Nanobody variants against Thermus 50S ribosomal protein L7

The target is 50S ribosomal protein L7 from Thermus, possibly a single domain of it. Its binding site combines leucine and proline side chains with exposed backbone along loops and helix ends.

Target sequence: MAKHVPIRMCVACRKRRPKGELLRILLMPEGFRLDPTGKLPGRGAYVCPDNPECWTEKKLRRFAGARARALSEALVTLLGGTDGQNTHLPAG

Starting nanobody (VHH) sequence: QLQLVESGGGLVQAGGSMRLSCAASRNIGKYIVGWHRQAPGKQRELVAKILDRFPEYADSVKGRFTISRDNTKNTVYLQMNSLKVEDTAVYYCAAKDANTLETYWGQGTQVTVSS

Modelled complex:
């Protein structure tokens, strides 16, 4: 019954975790793409989705270089606990 | 275009439970899907959100609410337990594309918790 569980390393904190616990990221020539389902082609990297320290520009710099700030902002926006109270007023 | 339809709201006694559903018109794996609520006279606030398998909760609902998803039905659920009068609000489902940040909203469903 023992099966090999794929292990990947978070690019920010360097901890190894089961792949299913990590958010996949693809670097692209002019940016990056978040790949939450893991279905996109290409070579992926991984980041902790549950640890805000892993979303800082400093921690992401070695992986993302000049794109680290934009990646940090995207991760904080999508994974952070507050989505802002200033949303558009909805119908109804 | 992504369409979202909420269901499951209504009237419930304090201490009770209720389950909200948000059905999407297509696969939601690349979206962060969440529930927001707006009580009369208050600003809309995030309640819970889920990106694929990664949930996040507002502090006011942690331990009482659970967000989940069923990819085979393109549906996100909000299980609300131990409901309080202050949980009374219109609950909105929203989906945001993880990369483009385009946001889609449902029409809302009323949840009323009576004491």
């Amino acid at each position: 019954m023992a099966k090999h569980v794929p292990i990947r390393m978070c690019v920010a904190c360097r901890k190894r975790r089961p792949k299913g616990e990590l958010l996949r990221i693809l670097l692209m020539p002019e940016g990056f793409r978040l790949d939450p389902t893991g279905k996109l082609p290409g070579r992926g990297a991984y980041v902790c989705p549950d640890n805000p320290e892993c979303w800082t520009e400093k921690k992401l710099r070695r992986f993302a270089g000049a794109r680290a700030r934009a990646l940090s902002e995207a991760l904080v926006t999508l994974l952070g606990g507050t989505d802002g109270q200033n949303t558009h007023l909805p119908a109804g | 275009q992504l369409q979202l339809v909420e269901s499951g709201g209504g009237l419930v006694q304090a201490g009770g439970s209720m389950r909200l559903s948000c059905a999407a018109s297509r696969n939601i794996g690349k979206y962060i899907v969440g529930w927001h609520r707006q009580a009369p006279g208050k600003q809309r606030e995030l309640v819970a959100k889920i990106l694929d398998r990664f949930p996040e909760y507002a502090d006011s609902v942690k331990g009482r609410f659970t967000i989940s998803r069923d990819n085979t039905k393109n549906t996100v659920y909000l299980q609300m337990n131990s409901l309080k009068v202050e949980d009374t609000a219109v609950y909105y489902c929203a989906a945001k594309d993880a990369n483009t940040l385009e946001t889609y909203w449902g029409q809302g469903t009323q949840v009323t918790v009576s004491s």

All structures and binding outcomes here are computed predictions, not assay results. Residues are numbered sequentially along each chain, without an antibody numbering scheme. Every edit is made to the binder, and each variant is built from and compared with the current lead, initially the starting nanobody.

1. Lysine 49 to tryptophan in CDR2 is paired with alanine 98 to serine in CDR3. Lys49 hydrogen-bonds to the target backbone at Leu78 and Gly80 and rests against Leu79, while Ala98 only grazes the target. Predicted binding is reduced. No reliable bound arrangement emerges. A bulky ring may be a poor substitute for lysine's slender hydrogen-bond donor, but the two edits cannot be separated.

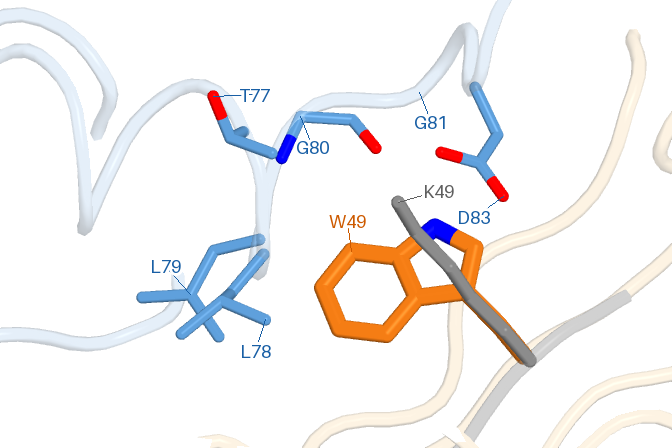
Lysine 49 to tryptophan, overlaid on the lead's pose near target Thr77 to Gly81 and Asp83, with the old side chain gray, the new one orange and target residues blue. Dashes in these pictures mark polar contacts in a single prediction; the text goes by what most predictions agree on, which may be fewer bonds.

2. Leucine 51 to isoleucine alters a CDR2 residue lying against target Leu23 and Pro36. The edit is predicted to weaken binding. The variant cannot be placed with confidence, so contacts offer no explanation, though branching nearer the backbone may fit poorly here.

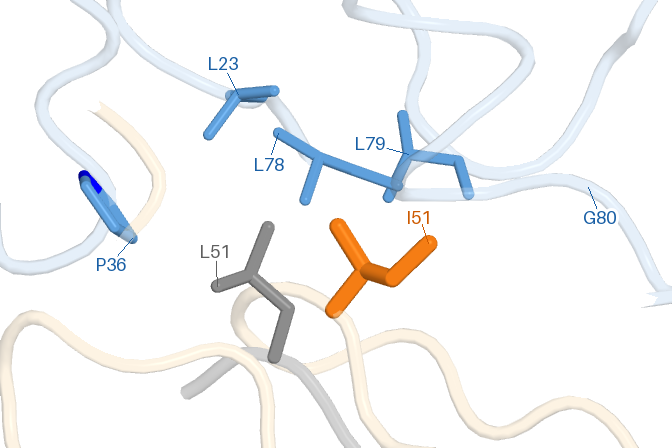
Leucine 51 to isoleucine, overlaid on the lead's pose near target Leu23, Pro36 and Leu79.

3. Glutamate 56 to tyrosine replaces a CDR2 residue that only brushes target Leu79. Predicted binding is greatly improved, and this variant becomes the current lead. Tyr56 lies against target Gly80 and Gly81, and binder Lys49 gains a hydrogen bond to the backbone of target Thr77. Glycines leave their backbone exposed, which probably suits a flat ring better than a charged carboxylate.

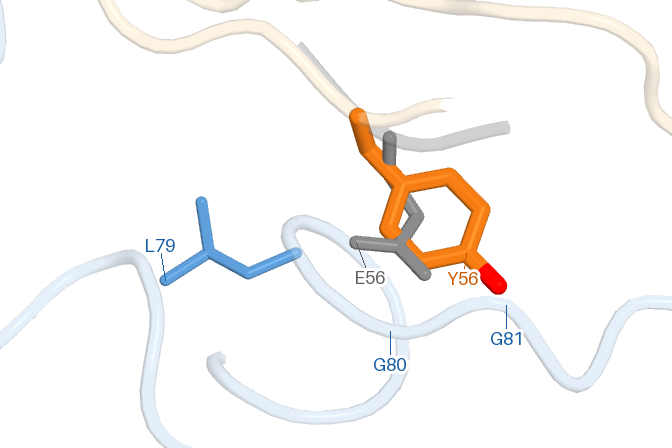
Glutamate 56 to tyrosine, beside target Leu79, Gly80 and Gly81.

4. Lysine 96 to valine shortens a CDR3 side chain that contacts target Thr77 and Leu78. Predicted binding is sharply reduced. Val96 reaches only Leu78, and the nanobody shifts. Binder Leu101 picks up target Ala74, but binder Lys49 and Arg53 lose hydrogen bonds to the target backbone. Lysine's reach seems to help hold the orientation that those bonds need.

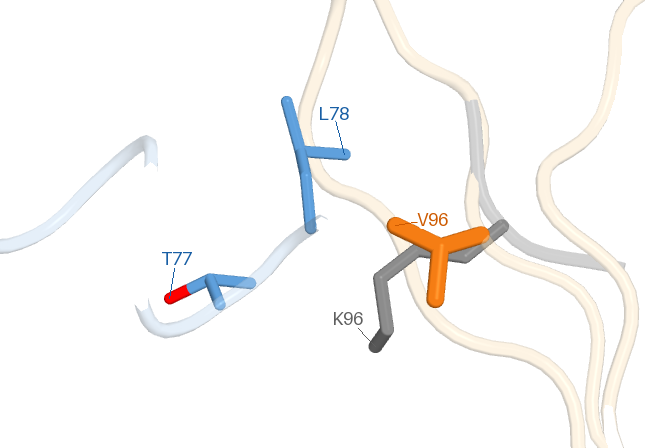
Lysine 96 to valine, with target Thr77 and Leu78.

5. Aspartate 52 to glycine and tyrosine 56 to leucine come together in CDR2. Asp52 touches target Pro36, and Tyr56 covers target Gly80 and Gly81. The pair is predicted to weaken binding greatly. In a shifted pose, Gly52 makes a backbone hydrogen bond with Pro36, Leu56 meets target Asp50, and binder Lys49 loses its bonds to the target backbone. Ring loss, added flexibility or both could be responsible.

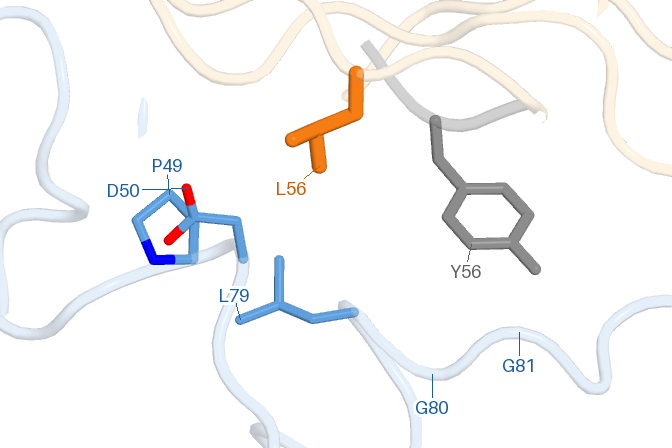
Tyrosine 56 to leucine, with target Pro49, Asp50 and Leu79 to Gly81.

6. Isoleucine 32 to threonine changes a CDR1 residue resting on target Leu78. Predicted binding is improved, and the edit is carried forward. Thr32 hydrogen-bonds to the Leu78 backbone, while binder Leu51 and Asp52 gain contacts with target Leu79 and Thr37, respectively. The smaller side chain may let the surfaces settle together, which could matter more than the new bond.

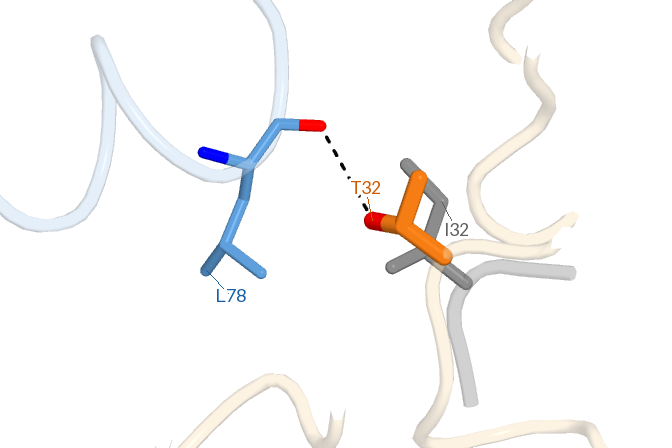
Isoleucine 32 to threonine, next to target Leu78.

7. Phenylalanine 54 to histidine swaps the CDR2 ring that sits among target Glu21, Leu22, Leu23 and Pro49. Predicted binding is greatly reduced. His54 keeps Glu21 and Pro49 but loses both leucines, and binder Thr32 and Arg53 give up bonds to target Leu78 and Leu22. A smaller, more polar ring probably fills this largely nonpolar patch poorly.

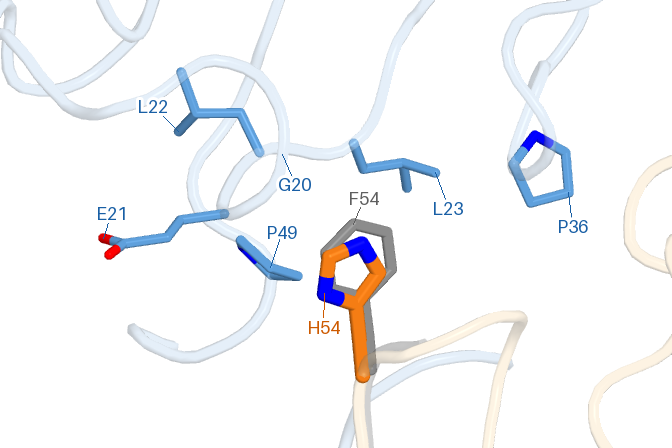
Phenylalanine 54 to histidine, among target Gly20 to Leu23, Pro36 and Pro49.

8. Aspartate 52 to asparagine removes the charge from a residue touching target Pro36 and Thr37. This is predicted to weaken binding. Asn52 hydrogen-bonds to the Pro36 backbone, but binder Arg53 loses its bonds to target Leu22 and Pro36. The aspartate may help position that neighboring arginine, whereas the amide may compete with it.

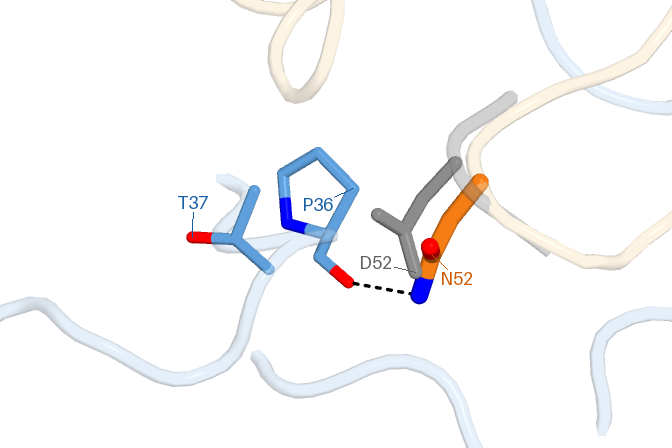
Aspartate 52 to asparagine, beside target Pro36 and Thr37.

9. Glycine 29 to aspartate is combined with lysine 30 to tyrosine in CDR1. Gly29 skims target Pro36 and Thr37, and Lys30 has no consistent contact. Predicted binding is improved, and both edits join the current lead. Asp29 meets Thr37, while Tyr30 hydrogen-bonds to target Asp35 and Thr37 and lies against Pro36 and Leu40. Fuller coverage of this target loop or the shift in charge may help, but neither edit is tested alone.

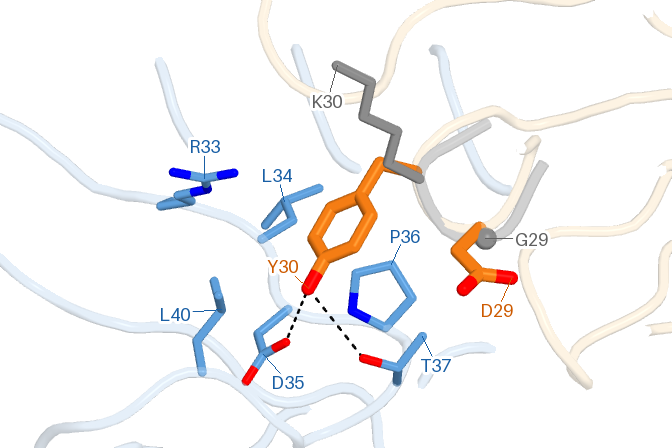
Glycine 29 to aspartate and lysine 30 to tyrosine, along target Arg33 to Thr37 and Leu40.

10. Threonine 32 to alanine accompanies aspartate 97 to glutamate in CDR3. Thr32 touches target Leu78 and bonds to its backbone, while Asp97 scarcely reaches it. Predicted binding is essentially unchanged, and the current lead stays. Both new residues only graze Leu78, and binder Lys49 gains a bond to its backbone. The threonine's hydrogen bond therefore looks dispensable, although compensation is possible.

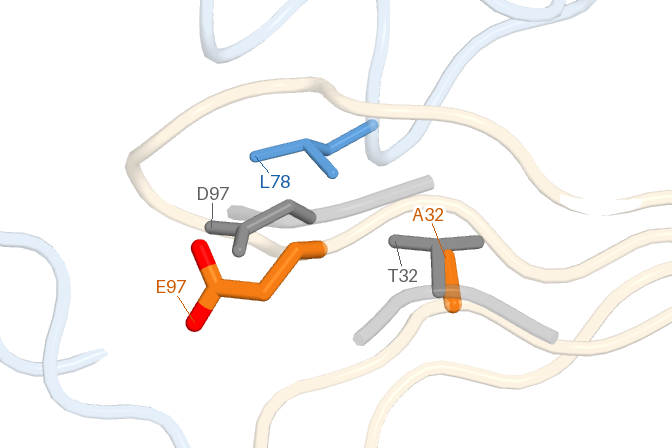
Threonine 32 to alanine and aspartate 97 to glutamate, near target Leu78.

11. Lysine 49 to leucine is made with phenylalanine 54 to glycine. Lys49 bonds to the target backbone at Thr77 and Gly80, and Phe54 contacts target Glu21 to Leu23 and Pro49. Together they are predicted to weaken binding severely. No dependable pose results. Losing either the amine or the ring could be costly, and their shares are unknown.

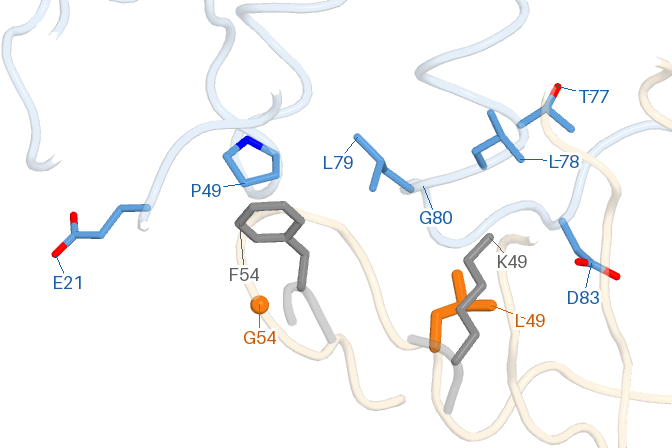
Lysine 49 to leucine and phenylalanine 54 to glycine, overlaid on the lead's pose near target Glu21, Pro49 and Thr77 to Gly80.

12. Phenylalanine 54 to tyrosine adds a hydroxyl to the ring lying against target Glu21 to Leu23 and Pro49. Predicted binding is reduced. Tyr54 keeps those contacts and bonds to the target backbone at Gly20 and Leu22, but binder Arg53 loses its own bond to Leu22. The hydroxyl appears to compete for backbone that the arginine already serves.

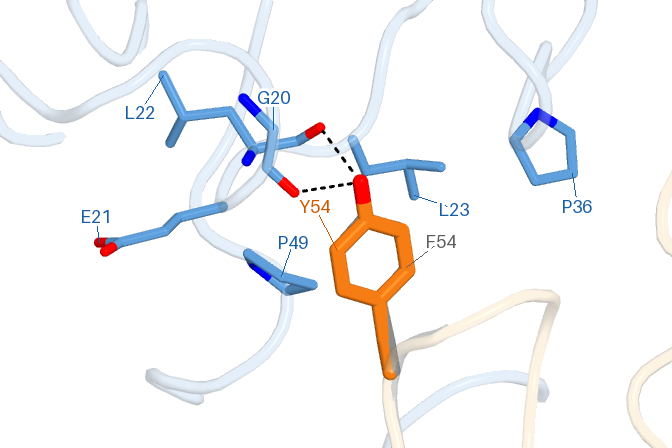
Phenylalanine 54 to tyrosine, among target Gly20 to Leu23, Pro36 and Pro49.

13. Threonine 32 to proline replaces a residue that touches and hydrogen-bonds to target Leu78. The edit is predicted to weaken binding. Pro32 keeps the contact without the bond, binder Leu101 leaves Leu78, and binder His36 loses a hydrogen bond to target Asp83. Since alanine is tolerated in variant 10, proline's constraint on the backbone is a likelier cause than the missing hydroxyl.

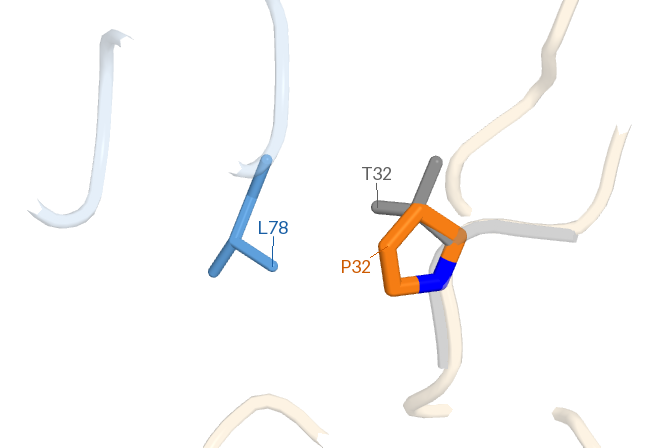
Threonine 32 to proline, next to target Leu78.

14. Leucine 51 to isoleucine returns in the current lead, where Leu51 contacts target Pro36 and Leu79. Predicted binding is reduced. Ile51 retains only Pro36, and the bond between binder His36 and target Asp83 disappears. With similar outcomes in two backgrounds, leucine's shape seems to matter beyond its hydrophobicity.

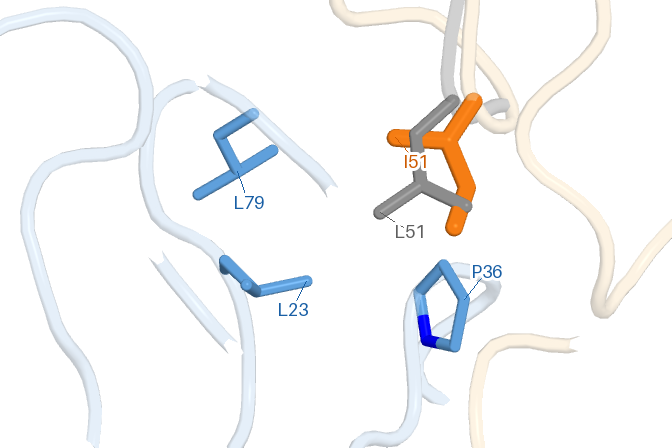
Leucine 51 to isoleucine, with target Leu23, Pro36 and Leu79.

15. Aspartate 97 to methionine changes a residue in marginal contact with target Leu78. Predicted binding is about the same, so the edit is not kept. Met97 is equally peripheral, which probably explains the tolerance. Binder Tyr30 loses its bond to target Thr37 at no evident cost.

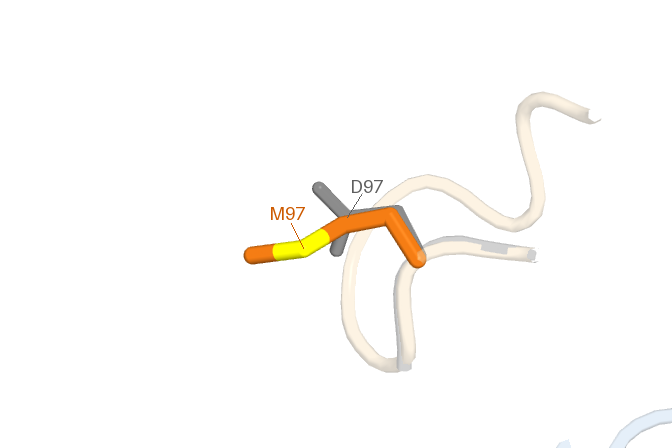
Aspartate 97 to methionine, with no target residue close enough to draw.

16. Tyrosine 56 to phenylalanine takes the hydroxyl off the ring covering target Gly80 and Gly81. Predicted binding is effectively unchanged, and the current lead keeps tyrosine. Phe56 covers the same glycines, suggesting that the ring supplies the benefit at this position.

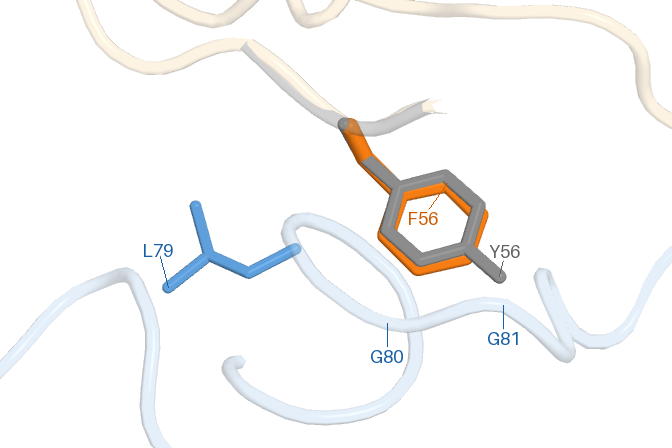
Tyrosine 56 to phenylalanine, beside target Leu79, Gly80 and Gly81.

17. Tyrosine 30 to glutamine replaces a side chain that bonds to target Asp35 and Thr37 and touches Pro36 and Leu40. This leaves predicted binding roughly unchanged, and the edit is not retained. Gln30 contacts only Pro36, while binder Leu51 and Asp52 pick up target Leu23 and Thr37. These gains may compensate, or the tyrosine may contribute less than its contacts suggest.

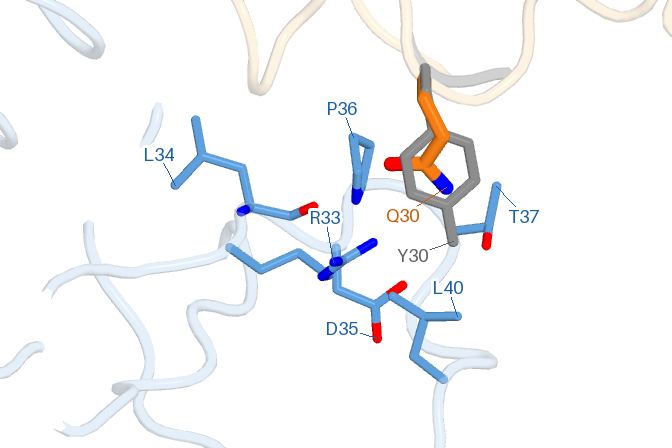
Tyrosine 30 to glutamine, along target Arg33 to Thr37 and Leu40.

18. Tyrosine 30 to phenylalanine removes the hydroxyl from the residue bonded to target Asp35 and Thr37. Predicted binding is again about the same, and tyrosine stays. Phe30 rests against target Pro36, Thr37 and Leu40 without hydrogen bonds. Those bonds probably add little, perhaps because water can serve the same partners.

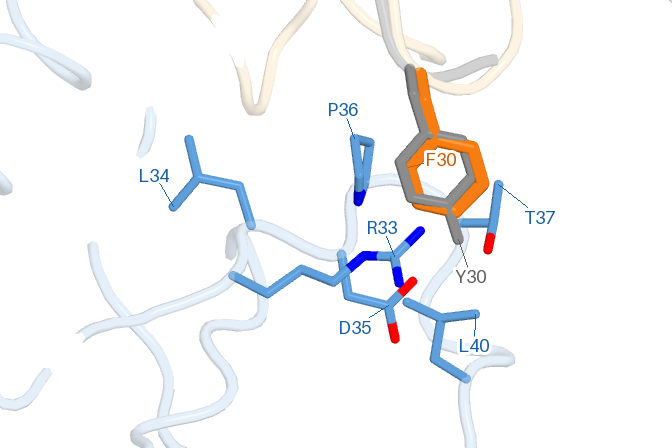
Tyrosine 30 to phenylalanine, along target Arg33 to Thr37 and Leu40.

The best design overall is variant 9, with predicted binding greatly improved over the start. It carries glycine 29 to aspartate, lysine 30 to tyrosine, isoleucine 32 to threonine and glutamate 56 to tyrosine.

Final sequence: QLQLVESGGGLVQAGGSMRLSCAASRNIDYYTVGWHRQAPGKQRELVAKILDRFPYYADSVKGRFTISRDNTKNTVYLQMNSLKVEDTAVYYCAAKDANTLETYWGQGTQVTVSS

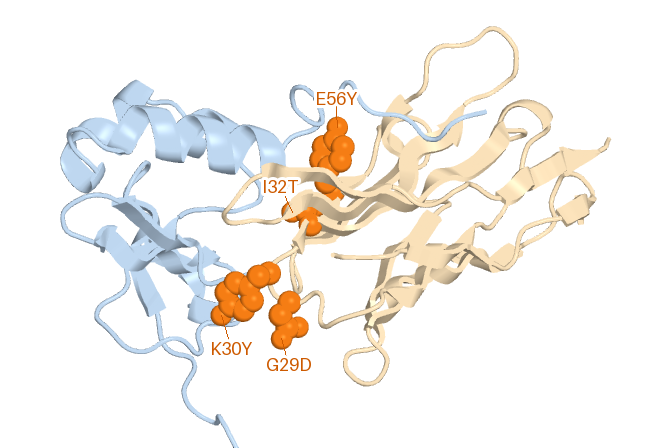
The final complex, with the target pale blue, the binder pale orange and side chains that differ from the start as orange spheres.

Against this target, the predictions favor an interface carried largely by CDR2. They favor an aromatic ring at binder position 56, either tyrosine or phenylalanine, over target Gly80 and Gly81. They also favor phenylalanine at 54 against target Leu22, Leu23 and Pro49, and leucine at 51 between target Pro36 and Leu79. The binder's long hydrogen-bond donors Lys49 and Arg53 reach exposed target backbone, and their bonds are often lost in poorer variants, though neither residue is edited alone. Binder Asp52 is preferred to asparagine, and binder Lys96 to the shorter valine.

Binder position 32 appears to suit a small residue such as threonine or alanine beside target Leu78. The binder's Asp29 and Tyr30 are favored as a pair, although position 30 also accepts glutamine or phenylalanine, and position 97 is permissive. The predictions argue against isoleucine at 51, proline at 32, a more polar ring at 54, and new hydrogen bonds that come at the expense of those made by binder Arg53.